At the site explored here, a lysine sits on a helix among greasy isoleucine and methionine side chains, a positive charge in largely hydrophobic company. It belongs to the target, a YkgJ family cysteine cluster protein from the TACK group of archaea.

Target sequence: MTSLNVILPDSGFRCRQCGVCCKSSPPDISFREQEKIEAKGFAGFLEDPNDFSNRAIRRKRDGSCVFFTEENTCQIHDVKPSICRLEPFVIKDIDFKGNRILLALNSLAVKNCKGLCRGKMDASEDITRAAQTIVEDSMEIIAAKMGLPVGDRRVVSLTRKLLCL

The starting design, an 86-residue helical minibinder: MMKKVLKILKEYKKENGNYAHVAYLVVSLLALVLELRRRRRRGDDDGLSKEEIFEKVLKKGLKKARTKEERKVVKEVTEIFVEELI

The predicted pose of the binder on its target:
Amino acid sequence: MTSLNVILPDSGFRCRQCGVCCKSSPPDISFREQEKIEAKGFAGFLEDPNDFSNRAIRRKRDGSCVFFTEENTCQIHDVKPSICRLEPFVIKDIDFKGNRILLALNSLAVKNCKGLCRGKMDASEDITRAAQTIVEDSMEIIAAKMGLPVGDRRVVSLTRKLLCL
Amino acid sequence: MMKKVLKILKEYKKENGNYAHVAYLVVSLLALVLELRRRRRRGDDDGLSKEEIFEKVLKKGLKKARTKEERKVVKEVTEIFVEELI
Repeated sequence: MTSLNVILPDSGFRCRQCGVCCKSSPPDISFREQEKIEAKGFAGFLEDPNDFSNRAIRRKRDGSCVFFTEENTCQIHDVKPSICRLEPFVIKDIDFKGNRILLALNSLAVKNCKGLCRGKMDASEDITRAAQTIVEDSMEIIAAKMGLPVGDRRVVSLTRKLLCL
Repeated sequence: MMKKVLKILKEYKKENGNYAHVAYLVVSLLALVLELRRRRRRGDDDGLSKEEIFEKVLKKGLKKARTKEERKVVKEVTEIFVEELI
């Protein structure tokens, strides 16, 4: 079930911590991601910690992520959630039969992400693992919300539809 | 039905980048509508009218929505789910 092969786009990338992506809606995170952030000493960062169906990171009053600083940095950059690590990429397609995840550049990122470049893609293994984790965690989250087992055909189908928008 | 809902989410994604929260909200709404439909089909004495189902699902969704844009998605999607599934 587990080893989905991630196909990266032919693009160079190095994150410059410009903060552009941190100003959008904070992500929902998995339990594993929560544990990693807590291990760094943070607490109280979930909007509703007792509702596992709503696991969004808390916003500041201006709508930005609670971990986004005045210096345009992320306080948890080294343990940031998988959805944040996938920036500037998106999941374009998932082929569960072929064990493949196809990534592409986010069209907004082409305009806005200062880390896109020619040459090497830094942290390609991190991006690969982030994509794999997002698919696995999303299936778990969707299964929980629907009251269905993770392998249920409806969970798999809905996961693919929502991730590949 | 899902084509309409996915279109709404795709529109949201264009303006908001990270759409995971609202996507998971939509899944929660679907699950709630399906559960209420199941109860209604069983003929339980607590069976809800279509309007009561709409109001209950909408109230739950709006409680979890955090922005004006998320509330708009909740309203549109609840309308679709109730109309198509109930």

The structures are generated by a model, and all binding effects are predicted from them, not measured. Each design adds one mutation to the current lead, the best binder so far, and is compared with it.

## Design 1: N18E

The binder's Asn18 lies in a loop and hydrogen-bonds to the backbone of target Ser25. Binding-wise, the N18E variant is predicted to be severely impaired, and it is dropped. The model cannot place it on the target with confidence. Glutamate is longer, negative and unable to donate a hydrogen bond, so it may clash with the backbone oxygens of this target loop.

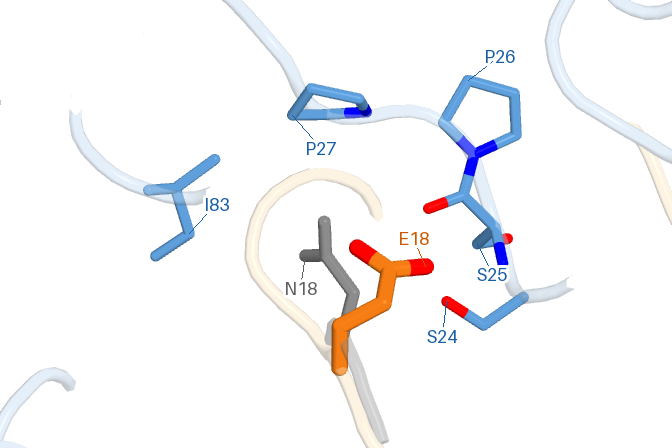
N18E laid onto the earlier pose near target Ser25, Pro26 and Pro27, with the old side chain gray, the new one orange and target residues blue. Throughout, dashed lines are the polar contacts of just the one model drawn; the text counts only contacts that most of the models share.

## Design 2: Y24A

Tyr24, on the binder's second helix, rests against target Asp28, Ile141, Ile142 and Lys145 and hydrogen-bonds to Ser138. There is reason to expect that Y24A makes binding weaker, so tyrosine stays. Alanine only grazes target Asp28, the pose shifts, and binder Val27 and Leu30 lose touch with target Met146. The large ring probably helps seat the whole helix.

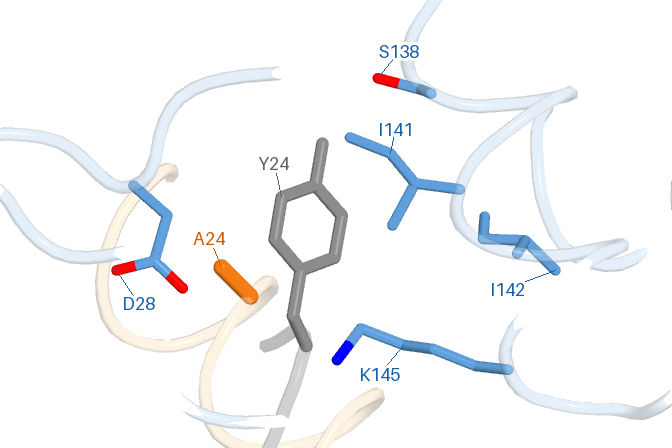
Y24A with target Asp28, Ser138, Ile141, Ile142 and Lys145.

## Design 3: S28Q

One helical turn along, binder Ser28 hydrogen-bonds to target Lys145. Predicted binding with S28Q worsens sharply, and the mutation is discarded. No reliable pose emerges. Glutamine can also accept a hydrogen bond, so its extra length is a plausible culprit.

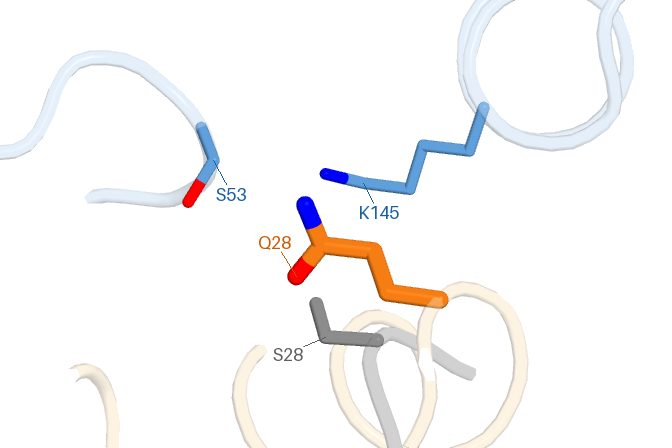
S28Q with target Ser53 and Lys145.

## Design 4: R66W

Binder Arg66, in a loop, forms a salt bridge with target Glu47, hydrogen-bonds to the backbone of Ile57 and lies against the like-charged Arg59. The R66W variant is predicted to be impaired and is set aside. Tryptophan keeps only the packing on Arg59, and binder Tyr19 and His21 each lose a hydrogen bond too. Arginine's polar contacts seem to outweigh any repulsion from its neighbor.

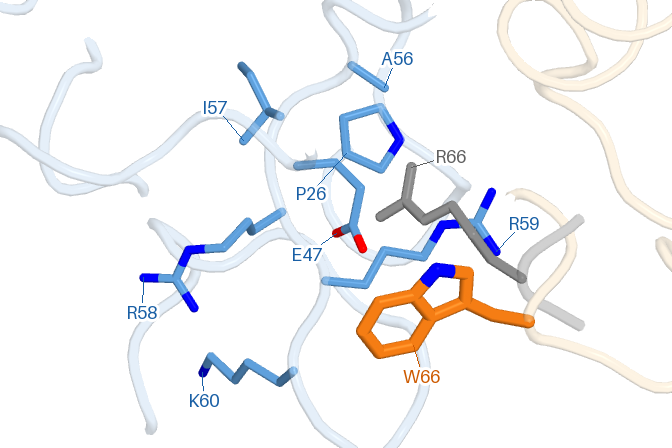
R66W with target Glu47, Ile57 and Arg59.

## Design 5: Y19F

At the start of the second helix, binder Tyr19 packs against the target's C-terminal Leu165 and hydrogen-bonds to the backbone of Leu162 and Leu163. There is reason to expect that Y19F makes binding much weaker, and the lead is unchanged. The model finds no convincing arrangement for the complex. Phenylalanine lacks only the hydroxyl, which suggests that a polar tip able to reach the target backbone matters here.

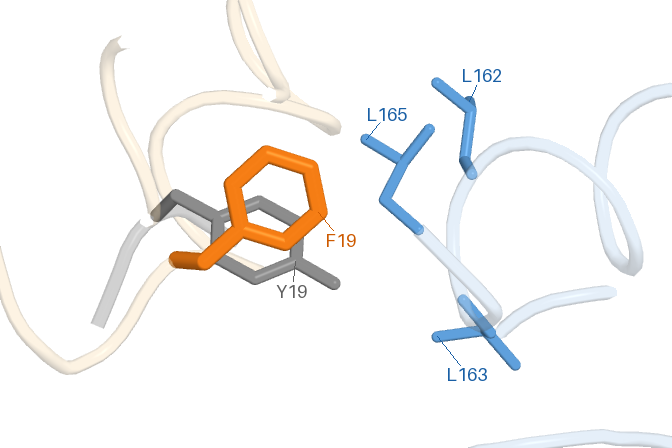
Y19F with target Leu162, Leu163 and Leu165.

## Design 6: S28D

S28D puts aspartate in place of the binder serine that hydrogen-bonds to target Lys145. Computed binding improves, and this design becomes the current lead. The aspartate nestles against Lys145 and forms a salt bridge. Shorter than glutamine and negatively charged, it appears to suit both the space and the lysine.

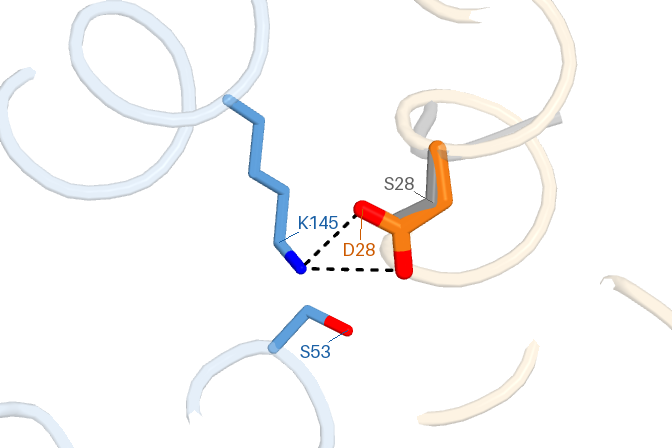
S28D with target Ser53 and Lys145.

## Design 7: N18G

In the current lead, binder Asn18 only brushes target Ser25. Binding-wise, the N18G variant is predicted to be essentially unchanged, and it is not kept. Glycine makes glancing contact with target Ser24 and Ser25. Since the side chain can go, glutamate's trouble likely came from the bulk or charge it added.

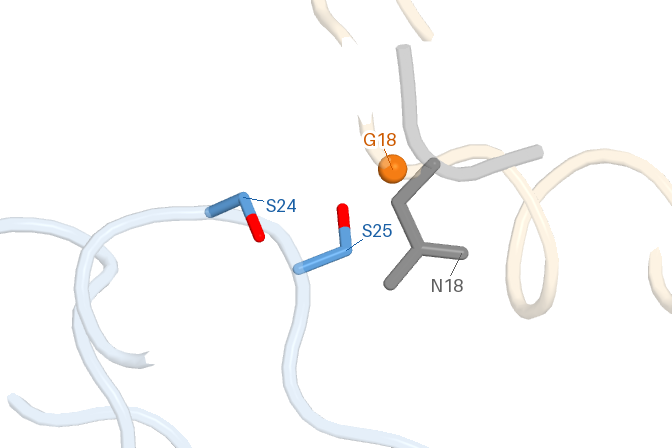
N18G with target Ser24 and Ser25.

## Design 8: L29I

Leu29 is on the binder's second helix but has no lasting contact with the target. L29I is expected to make binding neither stronger nor weaker, so leucine remains. Isoleucine stays clear of the target too, consistent with a harmless swap between similar side chains. Binder Arg66 loses its salt bridge to target Glu47, with no evident penalty.

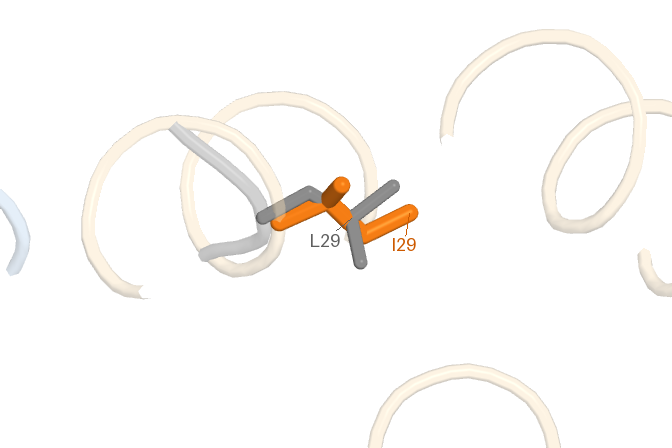
L29I, with no target residue close enough to draw.

## Design 9: A31G

Binder Ala31 sets its methyl group against target Met146. Modelled binding with A31G worsens, and alanine is retained. Glycine merely skims target Lys145, while binder Val27 loses its packing on Met146 and Arg66 its packing on Glu47. Removing the methyl probably thins a hydrophobic patch, and glycine may loosen the helix as well.

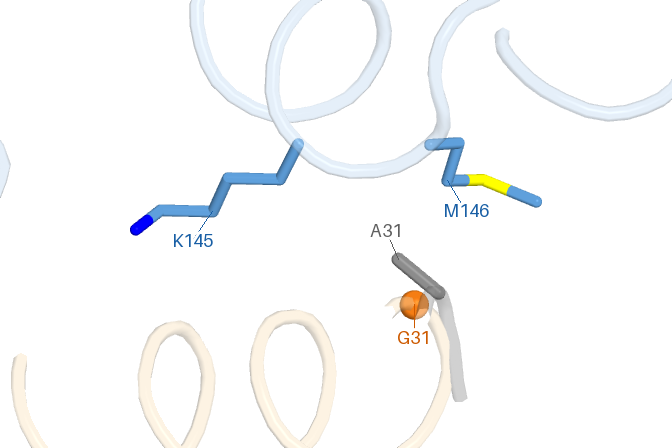
A31G with target Lys145 and Met146.

## Design 10: L34V

Farther down that helix, binder Leu34 just reaches target Met146. The L34V variant is predicted to bind about as well as the lead and is not adopted. The shorter valine has no consistent target contact, so this position seems to lie at the fringe of the interface.

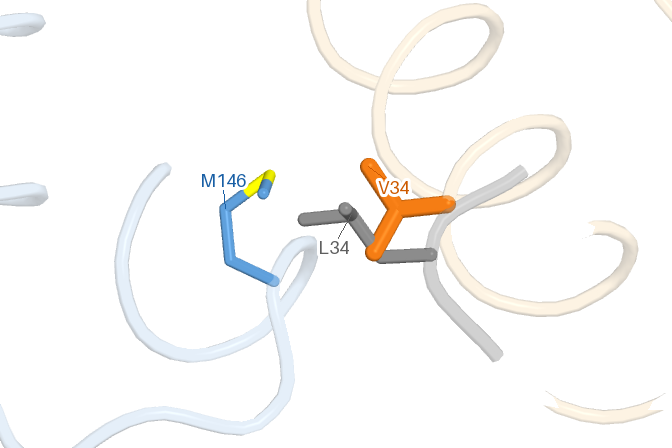
L34V with target Met146.

## Design 11: H21Y

Binder His21 leans on target Asp28 and hydrogen-bonds to it. There is reason to expect that H21Y leaves binding much as it is, and histidine stays. Tyrosine packs against target Ala56 and Arg59 instead. Binder Glu70 gains a salt bridge to Arg59, while binder Lys64 loses its hydrogen bond to Ser53. Gains and losses may simply cancel.

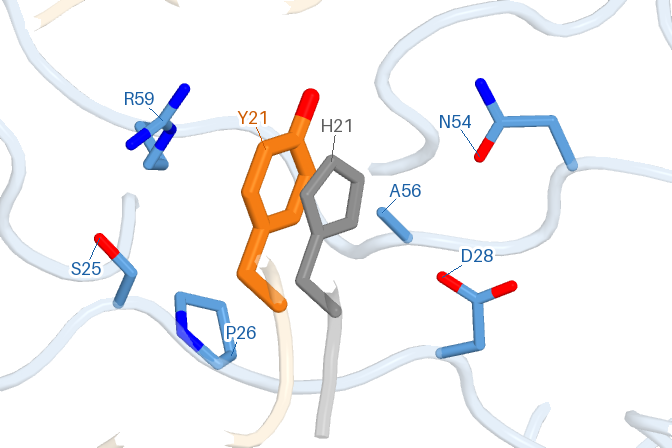
H21Y with target Asp28, Ala56 and Arg59.

## Design 12: K64Q

Lys64, on the binder's third helix, hydrogen-bonds to target Ser53. Predicted binding with K64Q holds, and the lead stays the same. Glutamine makes that hydrogen bond too, suggesting that a neutral polar side chain is enough here.

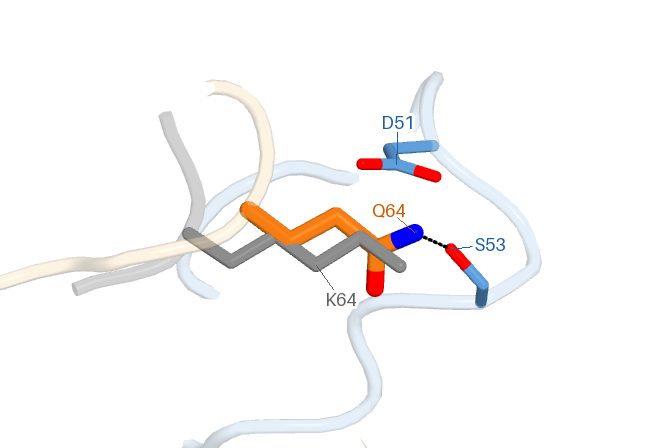
K64Q with target Asp51 and Ser53.

## Design 13: Y12P

Tyr12 sits in the loop after the binder's first helix, with no stable target contact. Binding-wise, the Y12P variant is predicted to be improved, and it takes over as the current lead.

Proline has no stable target contact either, but the interface rearranges. Binder Tyr19 gains packing on target Val90 and Leu163, and binder Ala23 on Leu162, while binder Leu6 and Lys13 let go of Leu165. Proline restricts the backbone and may reshape the loop so that the second helix sits better, though the contacts alone do not establish the cause.

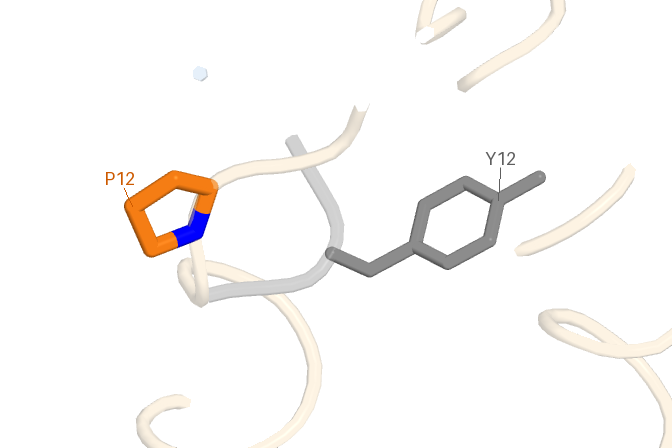
Y12P, with the old binder laid onto the new pose and no target residue near enough to draw.

## Design 14: A20I

Binder Ala20 makes only faint contact with target Ile83 and Leu163. There is reason to expect that A20I makes binding stronger, and it is carried forward as the new lead. Isoleucine packs against Ile83, probably filling hydrophobic space that alanine left open. Next door, binder Tyr19 regains a hydrogen bond to the Leu163 backbone, although binder Tyr24 loses its packing on Ile142.

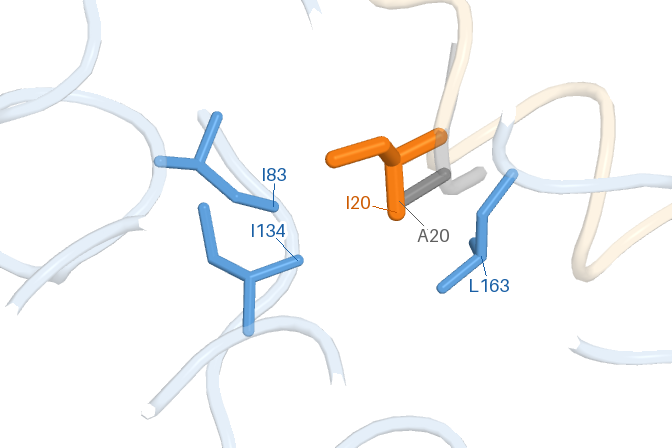
A20I with target Ile83, Ile134 and Leu163.

## Design 15: Y19K

Binder Tyr19 now lies against target Val90 and Leu165 and hydrogen-bonds to the backbone of Ile91 and Leu163. Computed binding with Y19K holds, so tyrosine is kept. Lysine hydrogen-bonds to the Leu165 backbone instead. Binder Leu6 and Leu9 pick up packing on Leu165, while Asn18 loses the hydrogen bonds it has been making to target Pro26 and Asp28.

Tyrosine and lysine can both donate a hydrogen bond from their tips, and phenylalanine cannot. That may explain the pattern, with the caveat that Y19F was tested on an earlier lead.

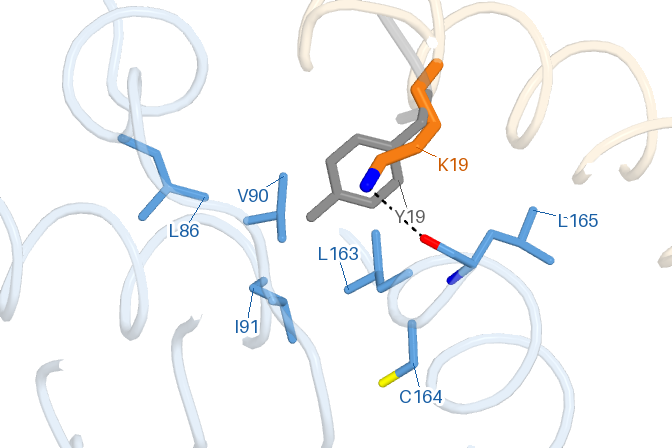
Y19K with target Val90, Ile91, Leu163 and Leu165.

## Design 16: A23Y

Binder Ala23 is tucked against target Leu162. The A23Y variant is predicted to be badly impaired and is rejected. Tyrosine touches both Leu162 and Leu163, but binder Tyr19 loses its hydrogen bond to Leu163 and its packing on Leu165, and binder Tyr24 no longer packs on Ser138. The ring is likely too big for the spot and displaces more useful neighbors.

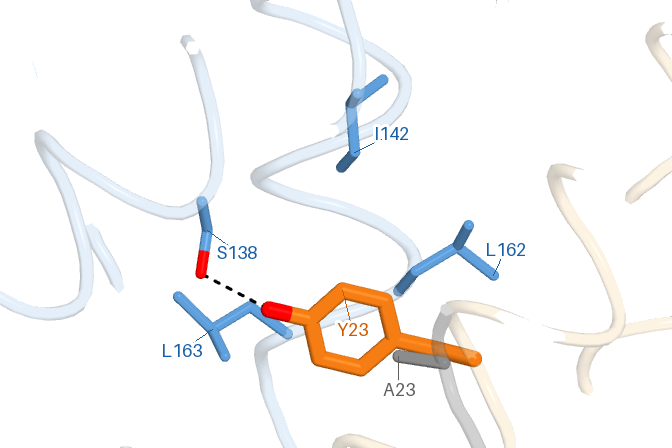
A23Y with target Ser138, Ile142, Leu162 and Leu163.

## Design 17: L30Y

Binder Leu30 rests on target Met146 and Leu158. L30Y is expected to make binding neither stronger nor weaker, and it is not taken up. Tyrosine covers the same residues, and binder Lys64 adds a contact with target Asn54. There seems to be room for a ring here, but little reward for it.

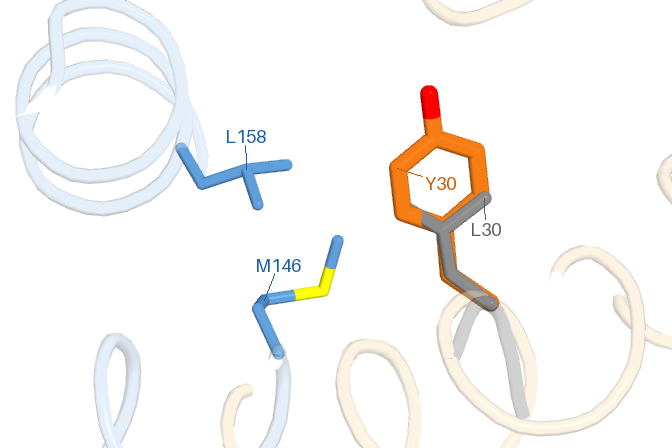
L30Y with target Met146 and Leu158.

## What this target wants

The best design overall is Design 14, which combines S28D, Y12P and A20I. Its modelled interface is confident, and it is predicted to bind far better than the starting design.

Final sequence: MMKKVLKILKEPKKENGNYIHVAYLVVDLLALVLELRRRRRRGDDDGLSKEEIFEKVLKKGLKKARTKEERKVVKEVTEIFVEELI

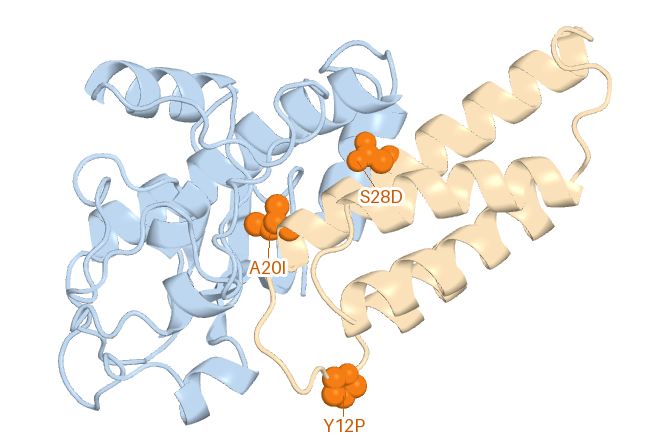
The final complex, with the target pale blue, the binder pale orange and the side chains that differ from the start as orange spheres.

The predictions favor an interface built on the binder's second helix, with each side chain sized to its spot. Position 19 does best with a long hydrogen-bond donor, tyrosine or lysine, reaching the target's C-terminal backbone. Position 20 favors isoleucine against target Ile83, and position 24 a large tyrosine beside target Ser138 and Ile141. At position 28, a short acidic side chain pairs with target Lys145. Alanine suits positions 23 and 31, against target Leu162 and Met146, while position 30 accepts leucine or tyrosine.

In the binder's loops, the predictions favor arginine at 66, facing target Glu47 and the Ile57 backbone, and proline at 12, which seems to act indirectly. Positions 21, 29, 34 and 64 tolerate the substitutions tried, and position 18 tolerates glycine.

The predictions argue against glutamate at 18, phenylalanine at 19, a bulky ring at 23 and glutamine at 28, all of which carry large penalties. They also disfavor trimming Tyr24 to alanine or Ala31 to glycine, and trading the polar contacts of Arg66 for tryptophan's bulk.